# Design review: a minibinder for a phage tail terminator protein

Target, a phage tail terminator protein from Vibrionaceae: MIVNTLVRNQVVDRLERTLPPERAITVISGWQVIDANQDTPAILVYQDTGDLNEQYVSDDERYDGLLMVSVYCAGTSSDDELDVIGELVREALPQRTRFPGVCTLYRNAFQYERSESGVYRALHLTHPYQSEQS

Starting binder, 70 residues: MVRVHIIYDPRTDKFMVIPESSPVARIHLRHARRQGARIKTLEVPREAYLAVEEFRARARRIAERLRRER

A model of the two together, with the target as the first chain:
């Protein structure tokens, strides 16, 4: 659905404009495989198709969805580094951030993921949204 | 025993490792399948999974096998 592309791109654009460039954080629109050695610190901005149900197509004017903003750092990093980047994301996307003509975005939940096998550490941030596309 | 998924993307030649216990494991597997990534699922002793450098080397070798498969 085109509205999902617009939501991802608006959030990516916001993050690219507001995150400090000296941190060299790669922001990615959509899910993709990332390499912990080459791509971190990275932020993936993606929807889970499993969370999209029939209510997204019940009204061509509006959809409810769930946007994931997942922060990845190298496995040798720390939760403190994840927290620094997570706070920058939180500040870039305040509660009820509006992208006019696209959506209103909310902050809902967080979940840490630790891969002690040395691949990565992650902080997954969940953002429900209401589409404004008509 | 720990169930772990190695996800290899033939378009970019990258791989990632995600344990079944990850809160996003199902989401990542769905996206990986939709995008044509190649997946190998292992069950390994917890000690082997936590041996960071050794497990990463094992995962790299598996990704190389996945690169060669069709």

The site combines a strand surface, including target Tyr46, Tyr72, Glu113 and His124, with nearby loops. These present the hydrophobic target residues Trp31 and Val33, the acidic Asp35, Asp39 and Asp48, and a stretch around Ser117. Below, residues belong to the binder unless marked as the target's.

All structures and outcomes here are computed predictions, with no binding measurements behind them. Each step edits the working design, the best so far, beginning with the starting binder.

## Step 1

The variant with Lys14 to Met, Phe15 to Leu and Ala32 to Tyr is predicted to bind much less avidly than the working design. It has no reliable pose, so only the old contacts offer clues. Methionine cannot keep Lys14's salt bridge to target Asp39, and tyrosine may crowd target Trp31 where the small Ala32 fits.

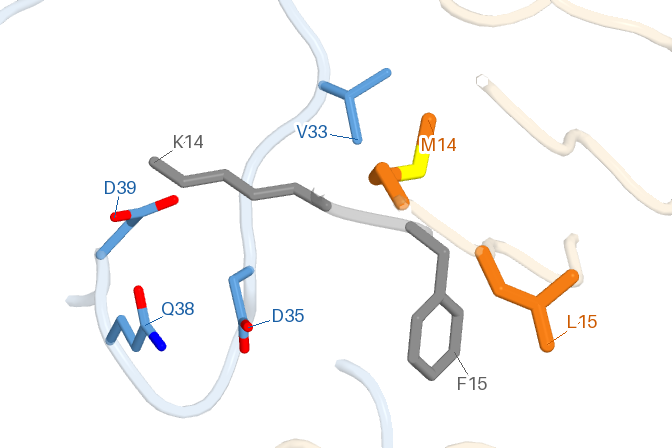
Lys14 to Met and Phe15 to Leu, overlaid on the earlier pose near target Val33 and Asp39, with old side chains gray, new ones orange and target residues blue. Throughout, dashed lines are the polar contacts of just the one model drawn; the text goes by what most predictions agree on, which may be fewer bonds.

## Step 2

If Ile18 to Arg and His28 to Gly are made, binding is expected to be far poorer. Placement becomes uncertain. His28, in the first helix, lies against target Trp31 and Tyr46 and hydrogen-bonds to target Tyr72. Glycine removes that side chain and may loosen the helix, though Arg18 could also contribute.

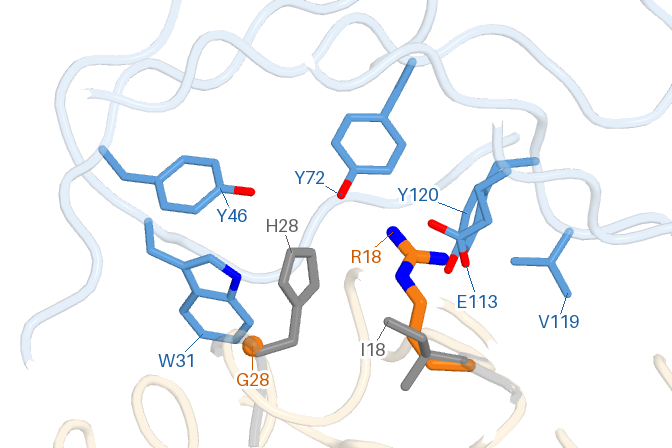
Ile18 to Arg and His28 to Gly, overlaid near target Trp31, Tyr46, Tyr72 and Tyr120.

## Step 3

Relative to the working design, Met16 to Asp with Pro23 to Gln is predicted to bind much worse. No dependable complex emerges. Aspartate would put charge where Met16, on the second strand, covers target Val33. Glutamine may relax the loop where Pro23 meets target Gln111 and Glu113.

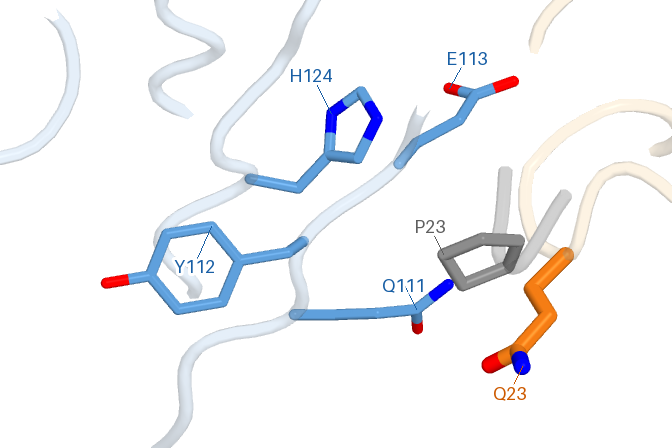
Pro23 to Gln beside target Gln111, Glu113 and His124.

## Step 4

Adding Asp9 to Phe, Arg30 to Gln and His31 to Arg is expected to make binding far weaker. The pose is unresolved, but glutamine lacks the charge for Arg30's salt bridge to target Asp48. The other edits may disturb Asp9's contact with target Val33 and His31's with target Trp31.

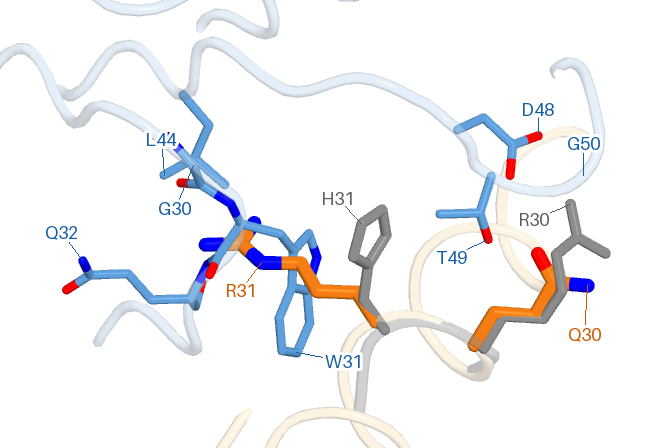
His31 to Arg and Arg30 to Gln, overlaid near target Trp31 and Asp48.

## Step 5

Flag on Lys14 to Met with Val17 to Met: a large predicted affinity loss. The binder cannot be placed reliably. Both positions lie on the second strand, and Val17 only grazes target Tyr120. Losing the bridge to target Asp39 is again a plausible cause, though it is not isolated.

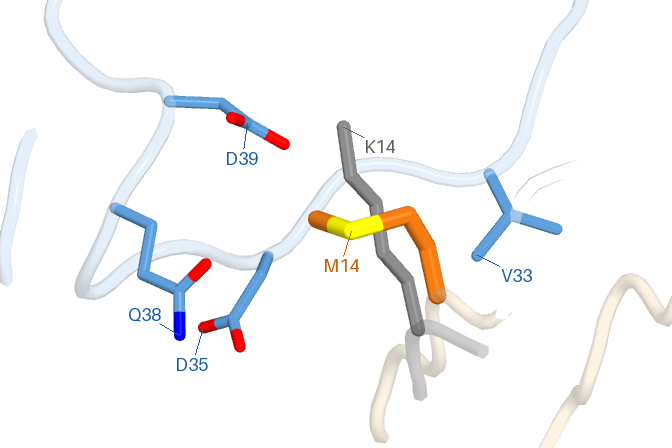
Lys14 to Met beside target Asp35 and Asp39.

## Step 6

The variant with Pro23 to Glu and Leu50 to Ile is predicted to bind less avidly than the working design. Its new contacts are uncertain. Glu23 may be repelled by target Glu113, while isoleucine changes the shape that the second helix presents to target Glu116.

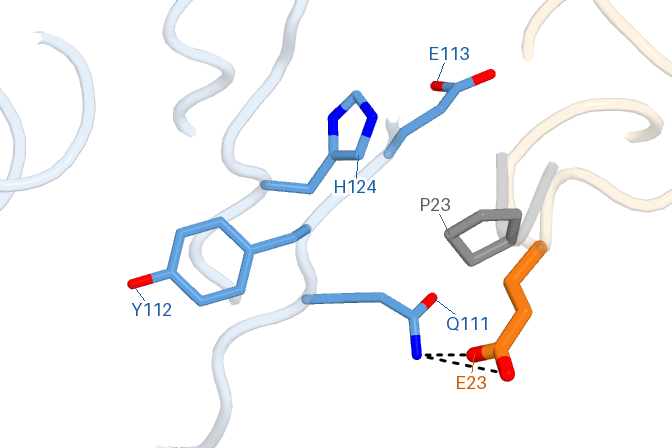
Pro23 to Glu beside target Gln111 and Glu113.

## Step 7

If Val17 to Leu, His28 to Arg and His31 to Met are made, predicted binding is much poorer. No trustworthy pose remains. Replacing both histidines gives up their rings against target Trp31 and their hydrogen bonds to target Tyr72 and the backbone of target Gln47. Long, flexible arginine may fit poorly among these aromatic residues.

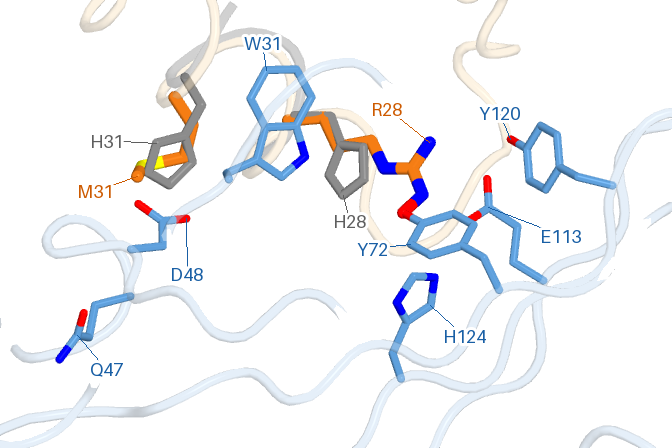
His28 to Arg and His31 to Met beside target Trp31, Gln47 and Tyr72.

## Step 8

Relative to the working design, His28 to Glu with His31 to Met is expected to bind far worse. The arrangement is again uncertain. Glutamate would bring negative charge to an aromatic patch with acidic neighbours. Every His28 replacement so far accompanies a large loss, suggesting that its ring matters.

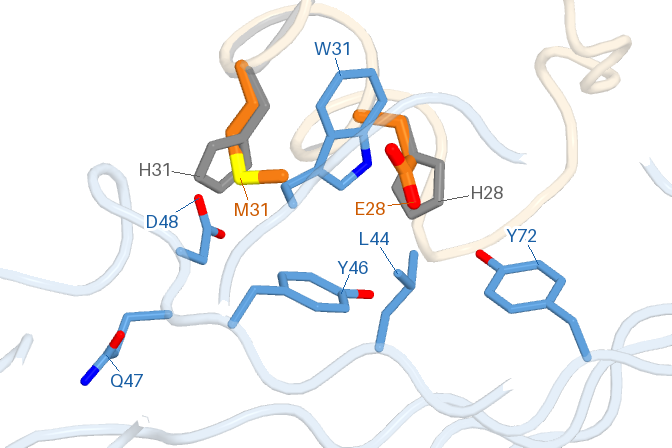
His28 to Glu and His31 to Met, overlaid near target Trp31, Tyr46 and Tyr72.

## Step 9

Adding Ile7 to Ser and Leu50 to Ile is predicted to make binding much weaker. There is no clear pose, and the old contacts explain little: Ile7 only brushes target Trp31 and Val33. Serine might undermine the fold around the first strand, and Ile50 may suit target Glu116 less well.

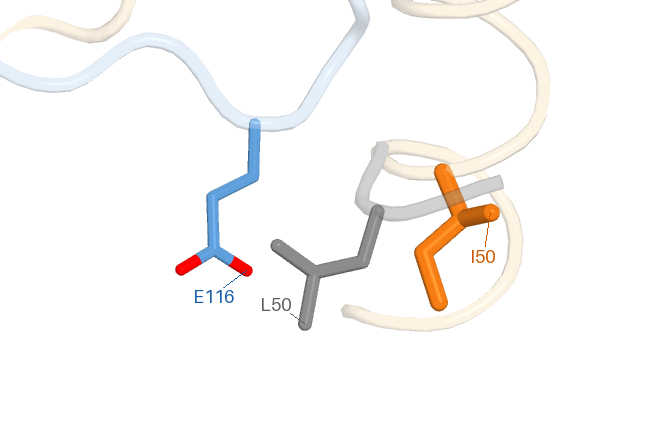
Leu50 to Ile, overlaid near target Glu116.

## Step 10

Flag on Lys14 to Trp, Pro19 to Gln and Val52 to Asn: a large computed drop in affinity. The variant finds no convincing placement. Tryptophan offers bulk but no charge to target Asp39, and asparagine may disturb Val52's fit against target Ser117. The starting binder remains the working design.

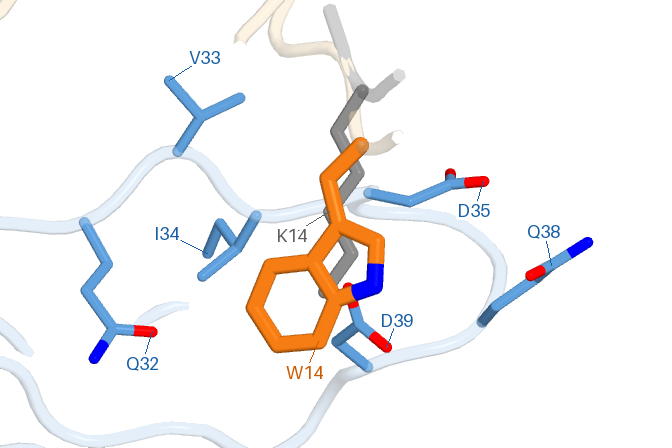
Lys14 to Trp beside target Asp35, Gln38 and Asp39.

## Step 11

The variant with Ile27 to Ala, His31 to Met and Arg56 to Tyr is predicted to bind much more avidly than the working design. Where Arg56 hardly engages from the third helix, Tyr56 hydrogen-bonds to target Asp35 and lies along target Asp35, Ala36 and Asn37. Met31 gives up histidine's hydrogen bond to the target backbone but keeps target Trp31 and reaches target Tyr46, which the smaller Ala27 vacates.

Elsewhere, Met16 gains target Ile34 and Tyr120, and Tyr49 hydrogen-bonds to the backbone of target Ser117, while Lys14 and Val52 lose some packing. Tyrosine's broad ring and methionine's flexible, nonpolar chain plausibly improve the fit, but no edit earns sole credit. All three are carried forward.

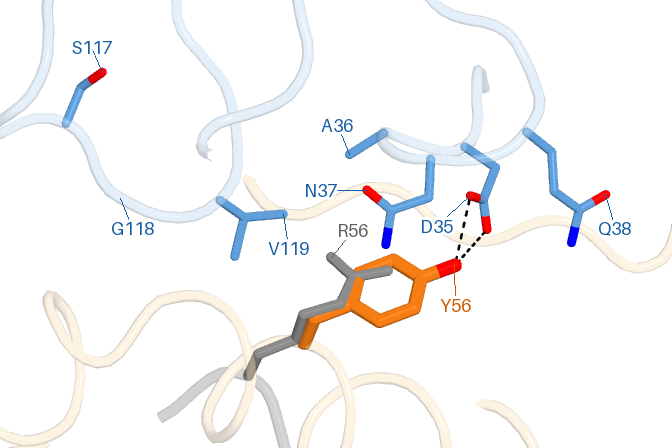
Arg56 to Tyr beside target Asp35, Ala36 and Asn37.

## Step 12

If Pro19 to Gly and Arg46 to Asn are made, binding is expected to be much poorer. Neither position makes much contact before or after, yet Met16 loses target Tyr120, Met31 loses target Tyr46, and Tyr49 loses its hydrogen bond. The effect seems indirect, perhaps arising from glycine's flexibility.

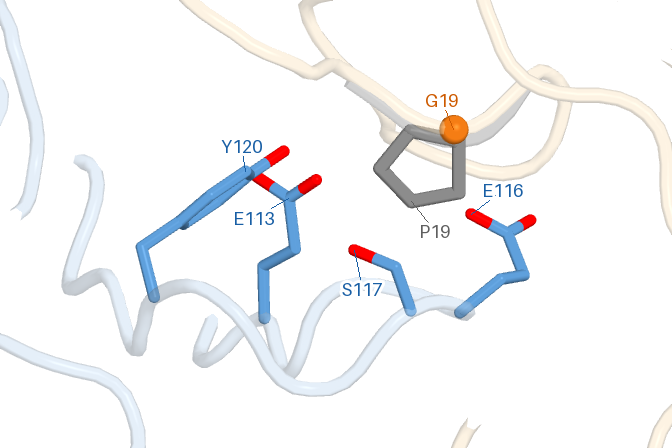
Pro19 to Gly beside target Glu113, Ser117 and Tyr120.

## Step 13

Relative to the working design, Pro23 to Ser with Ala27 to Arg is predicted to bind far worse. Arg27 gains a salt bridge to target Asp48, and Ser23's backbone hydrogen-bonds to target Glu113. However, proline's packing against target Glu113 and His124 disappears, as does His28's against target Tyr46. The new polar links apparently cannot repay that loss.

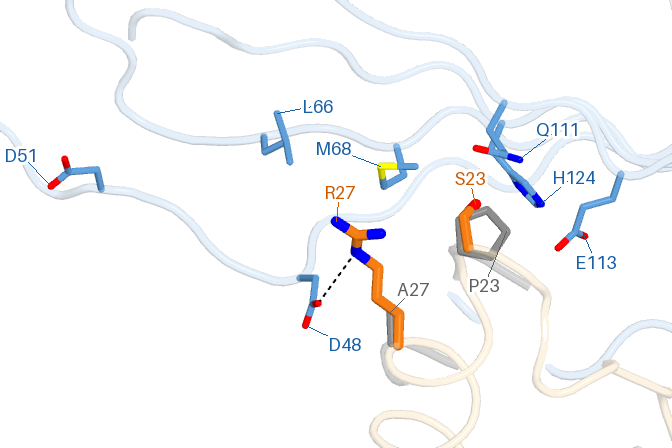
Pro23 to Ser and Ala27 to Arg beside target Asp48, Glu113 and His124.

## Step 14

Adding Pro19 to Ser and Tyr56 to Leu is expected to make binding much weaker. Leu56 touches target Val119 but gives up the target loop from Asp35 to Asn37, and has no hydroxyl for the hydrogen bond. This supports a role for tyrosine, although replacing Pro19 may also cost.

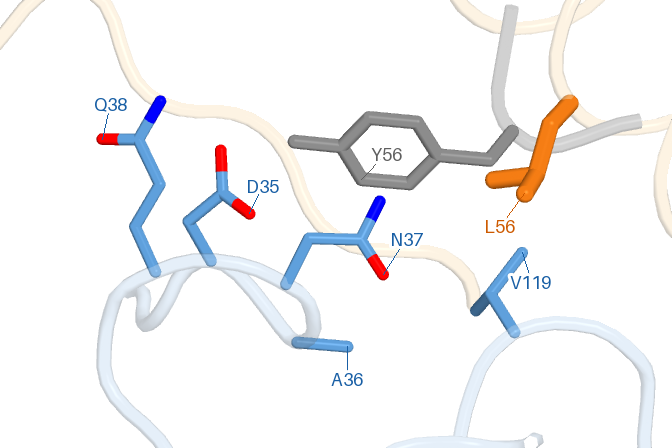
Tyr56 to Leu beside target Asp35, Asn37 and Val119.

## Step 15

Flag on Met16 to Val with Phe55 to Met: a large predicted affinity loss. The pose becomes unreliable. Short, branched valine probably cannot span target Val33, Ile34 and Tyr120 as methionine does. Phe55 only skims target Val119, so any effect there may act through the binder's fold.

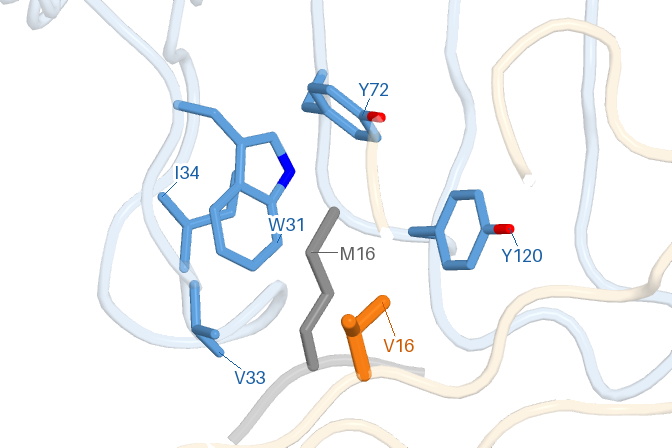
Met16 to Val beside target Val33, Ile34 and Tyr120.

## Step 16

The variant with Val24 to Phe, Arg30 to His and Tyr49 to Ala is predicted to bind less avidly than the working design. Phe24 keeps target His124 and adds target Met68 and Gln111. However, His30 loses the salt bridges to target Asp48 and Asp51, and Ala49 loses the hydrogen bond to target Ser117. His28 also parts from target Tyr46 and Tyr72. Together these losses seem to outweigh the added packing.

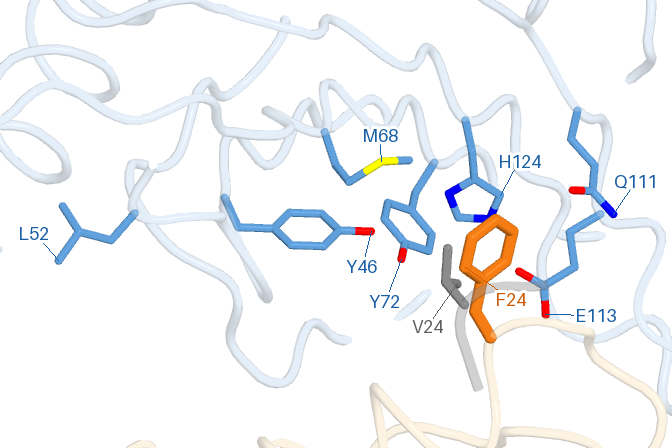
Val24 to Phe beside target Met68, Gln111 and His124.

## Step 17

If Tyr49 to Val and Leu50 to Arg are made, modelled binding is far poorer. Both new side chains touch target Ser117, but valine cannot reproduce tyrosine's hydrogen bond to that backbone. Met16 also loses target Ile34 and Tyr120, suggesting that the second helix helps seat the rest of the binder.

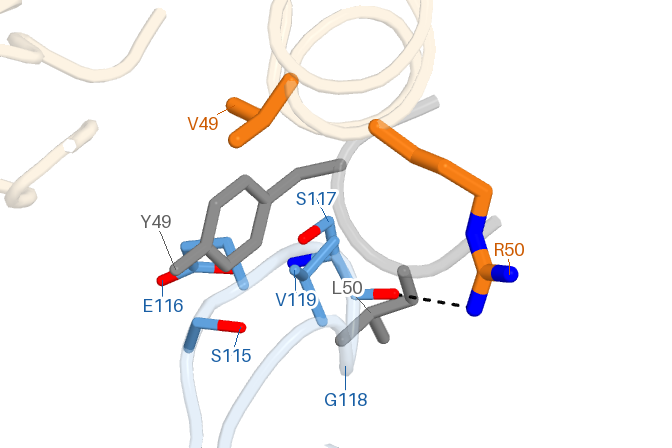
Tyr49 to Val and Leu50 to Arg beside target Glu116, Ser117 and Gly118.

## Step 18

Relative to the working design, Phe15 to Met with Glu53 to Pro is predicted to bind better. Direct contacts do not explain this: Met15 stays at the fringe of target Val33 to Asp35, and Pro53 makes no lasting contact. Pro19 takes over target Tyr120 from Met16. Proline may steady the start of the third helix, or shedding a negative charge may suit this acidic site. Both edits are carried forward.

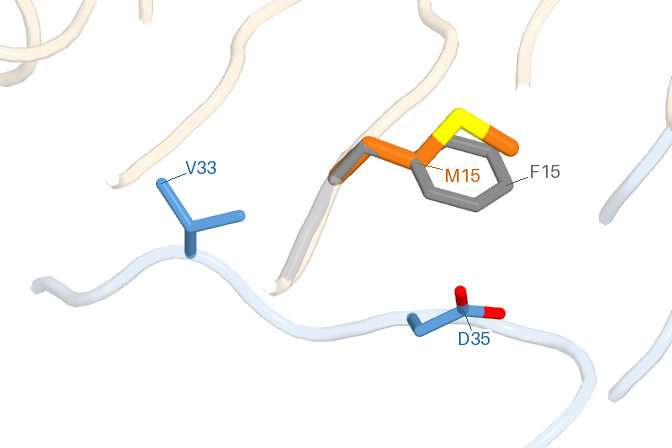
Phe15 to Met beside target Val33 and Asp35.

## Step 19

Adding Lys14 to Glu and Met16 to Glu is expected to make binding far weaker. No credible pose results. Glu14 would turn attraction to target Asp39 into repulsion, and Glu16 would set a charge against hydrophobic target Val33 and Ile34. Neither edit is kept.

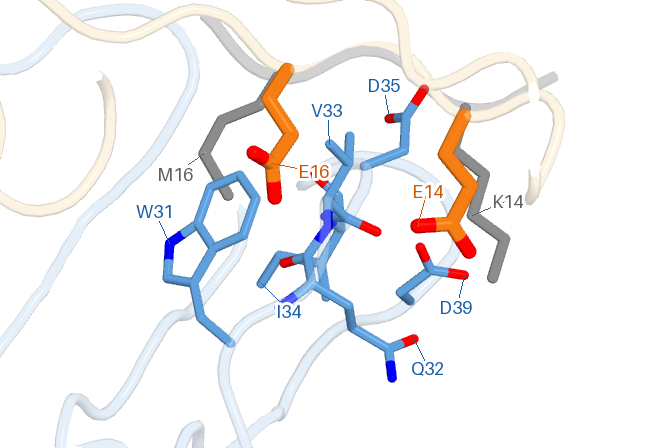
Met16 to Glu and Lys14 to Glu, overlaid near target Val33, Ile34 and Asp39.

## The resulting design

The best design overall comes from step 18: MVRVHIIYDPRTDKMMVIPESSPVARAHLRMARRQGARIKTLEVPREAYLAVPEFYARARRIAERLRRER

It carries Phe15 to Met, Ile27 to Ala, His31 to Met, Glu53 to Pro and Arg56 to Tyr. Its interface is modelled with confidence, and its predicted binding is far better than the starting binder's.

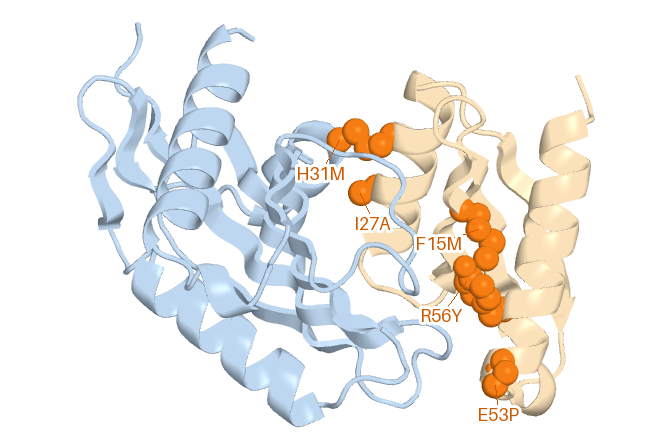
The final complex, with the target pale blue, the binder pale orange and side chains that differ from the start as orange spheres.

## What this target wants

Every step combines edits, so preferences at single positions are inferences. Around target Trp31, Tyr46 and Tyr72, the predictions favor a hydrogen-bonding ring at binder position 28, flexible methionine at 31, and small residues at 27 and 32. Target Val33 and Ile34 suit the long, nonpolar Met16, while Pro23 and Val24 cover target Gln111, Glu113 and His124.

The predictions also favor positive side chains opposite the acids: Lys14 for target Asp39, Arg30 for target Asp48 and Asp51, and Arg26 for target Asp51. Tyr49 and Tyr56 combine packing with hydrogen bonds at the target's Ser117 and Asp35 loops, respectively.

They argue against acidic residues at binder positions 14, 16, 23 and 28, against shortening Met16 or either tyrosine, and against replacing Pro19 or Pro23. An added contact is unlikely to help if it comes at the expense of His28's fit in the aromatic patch.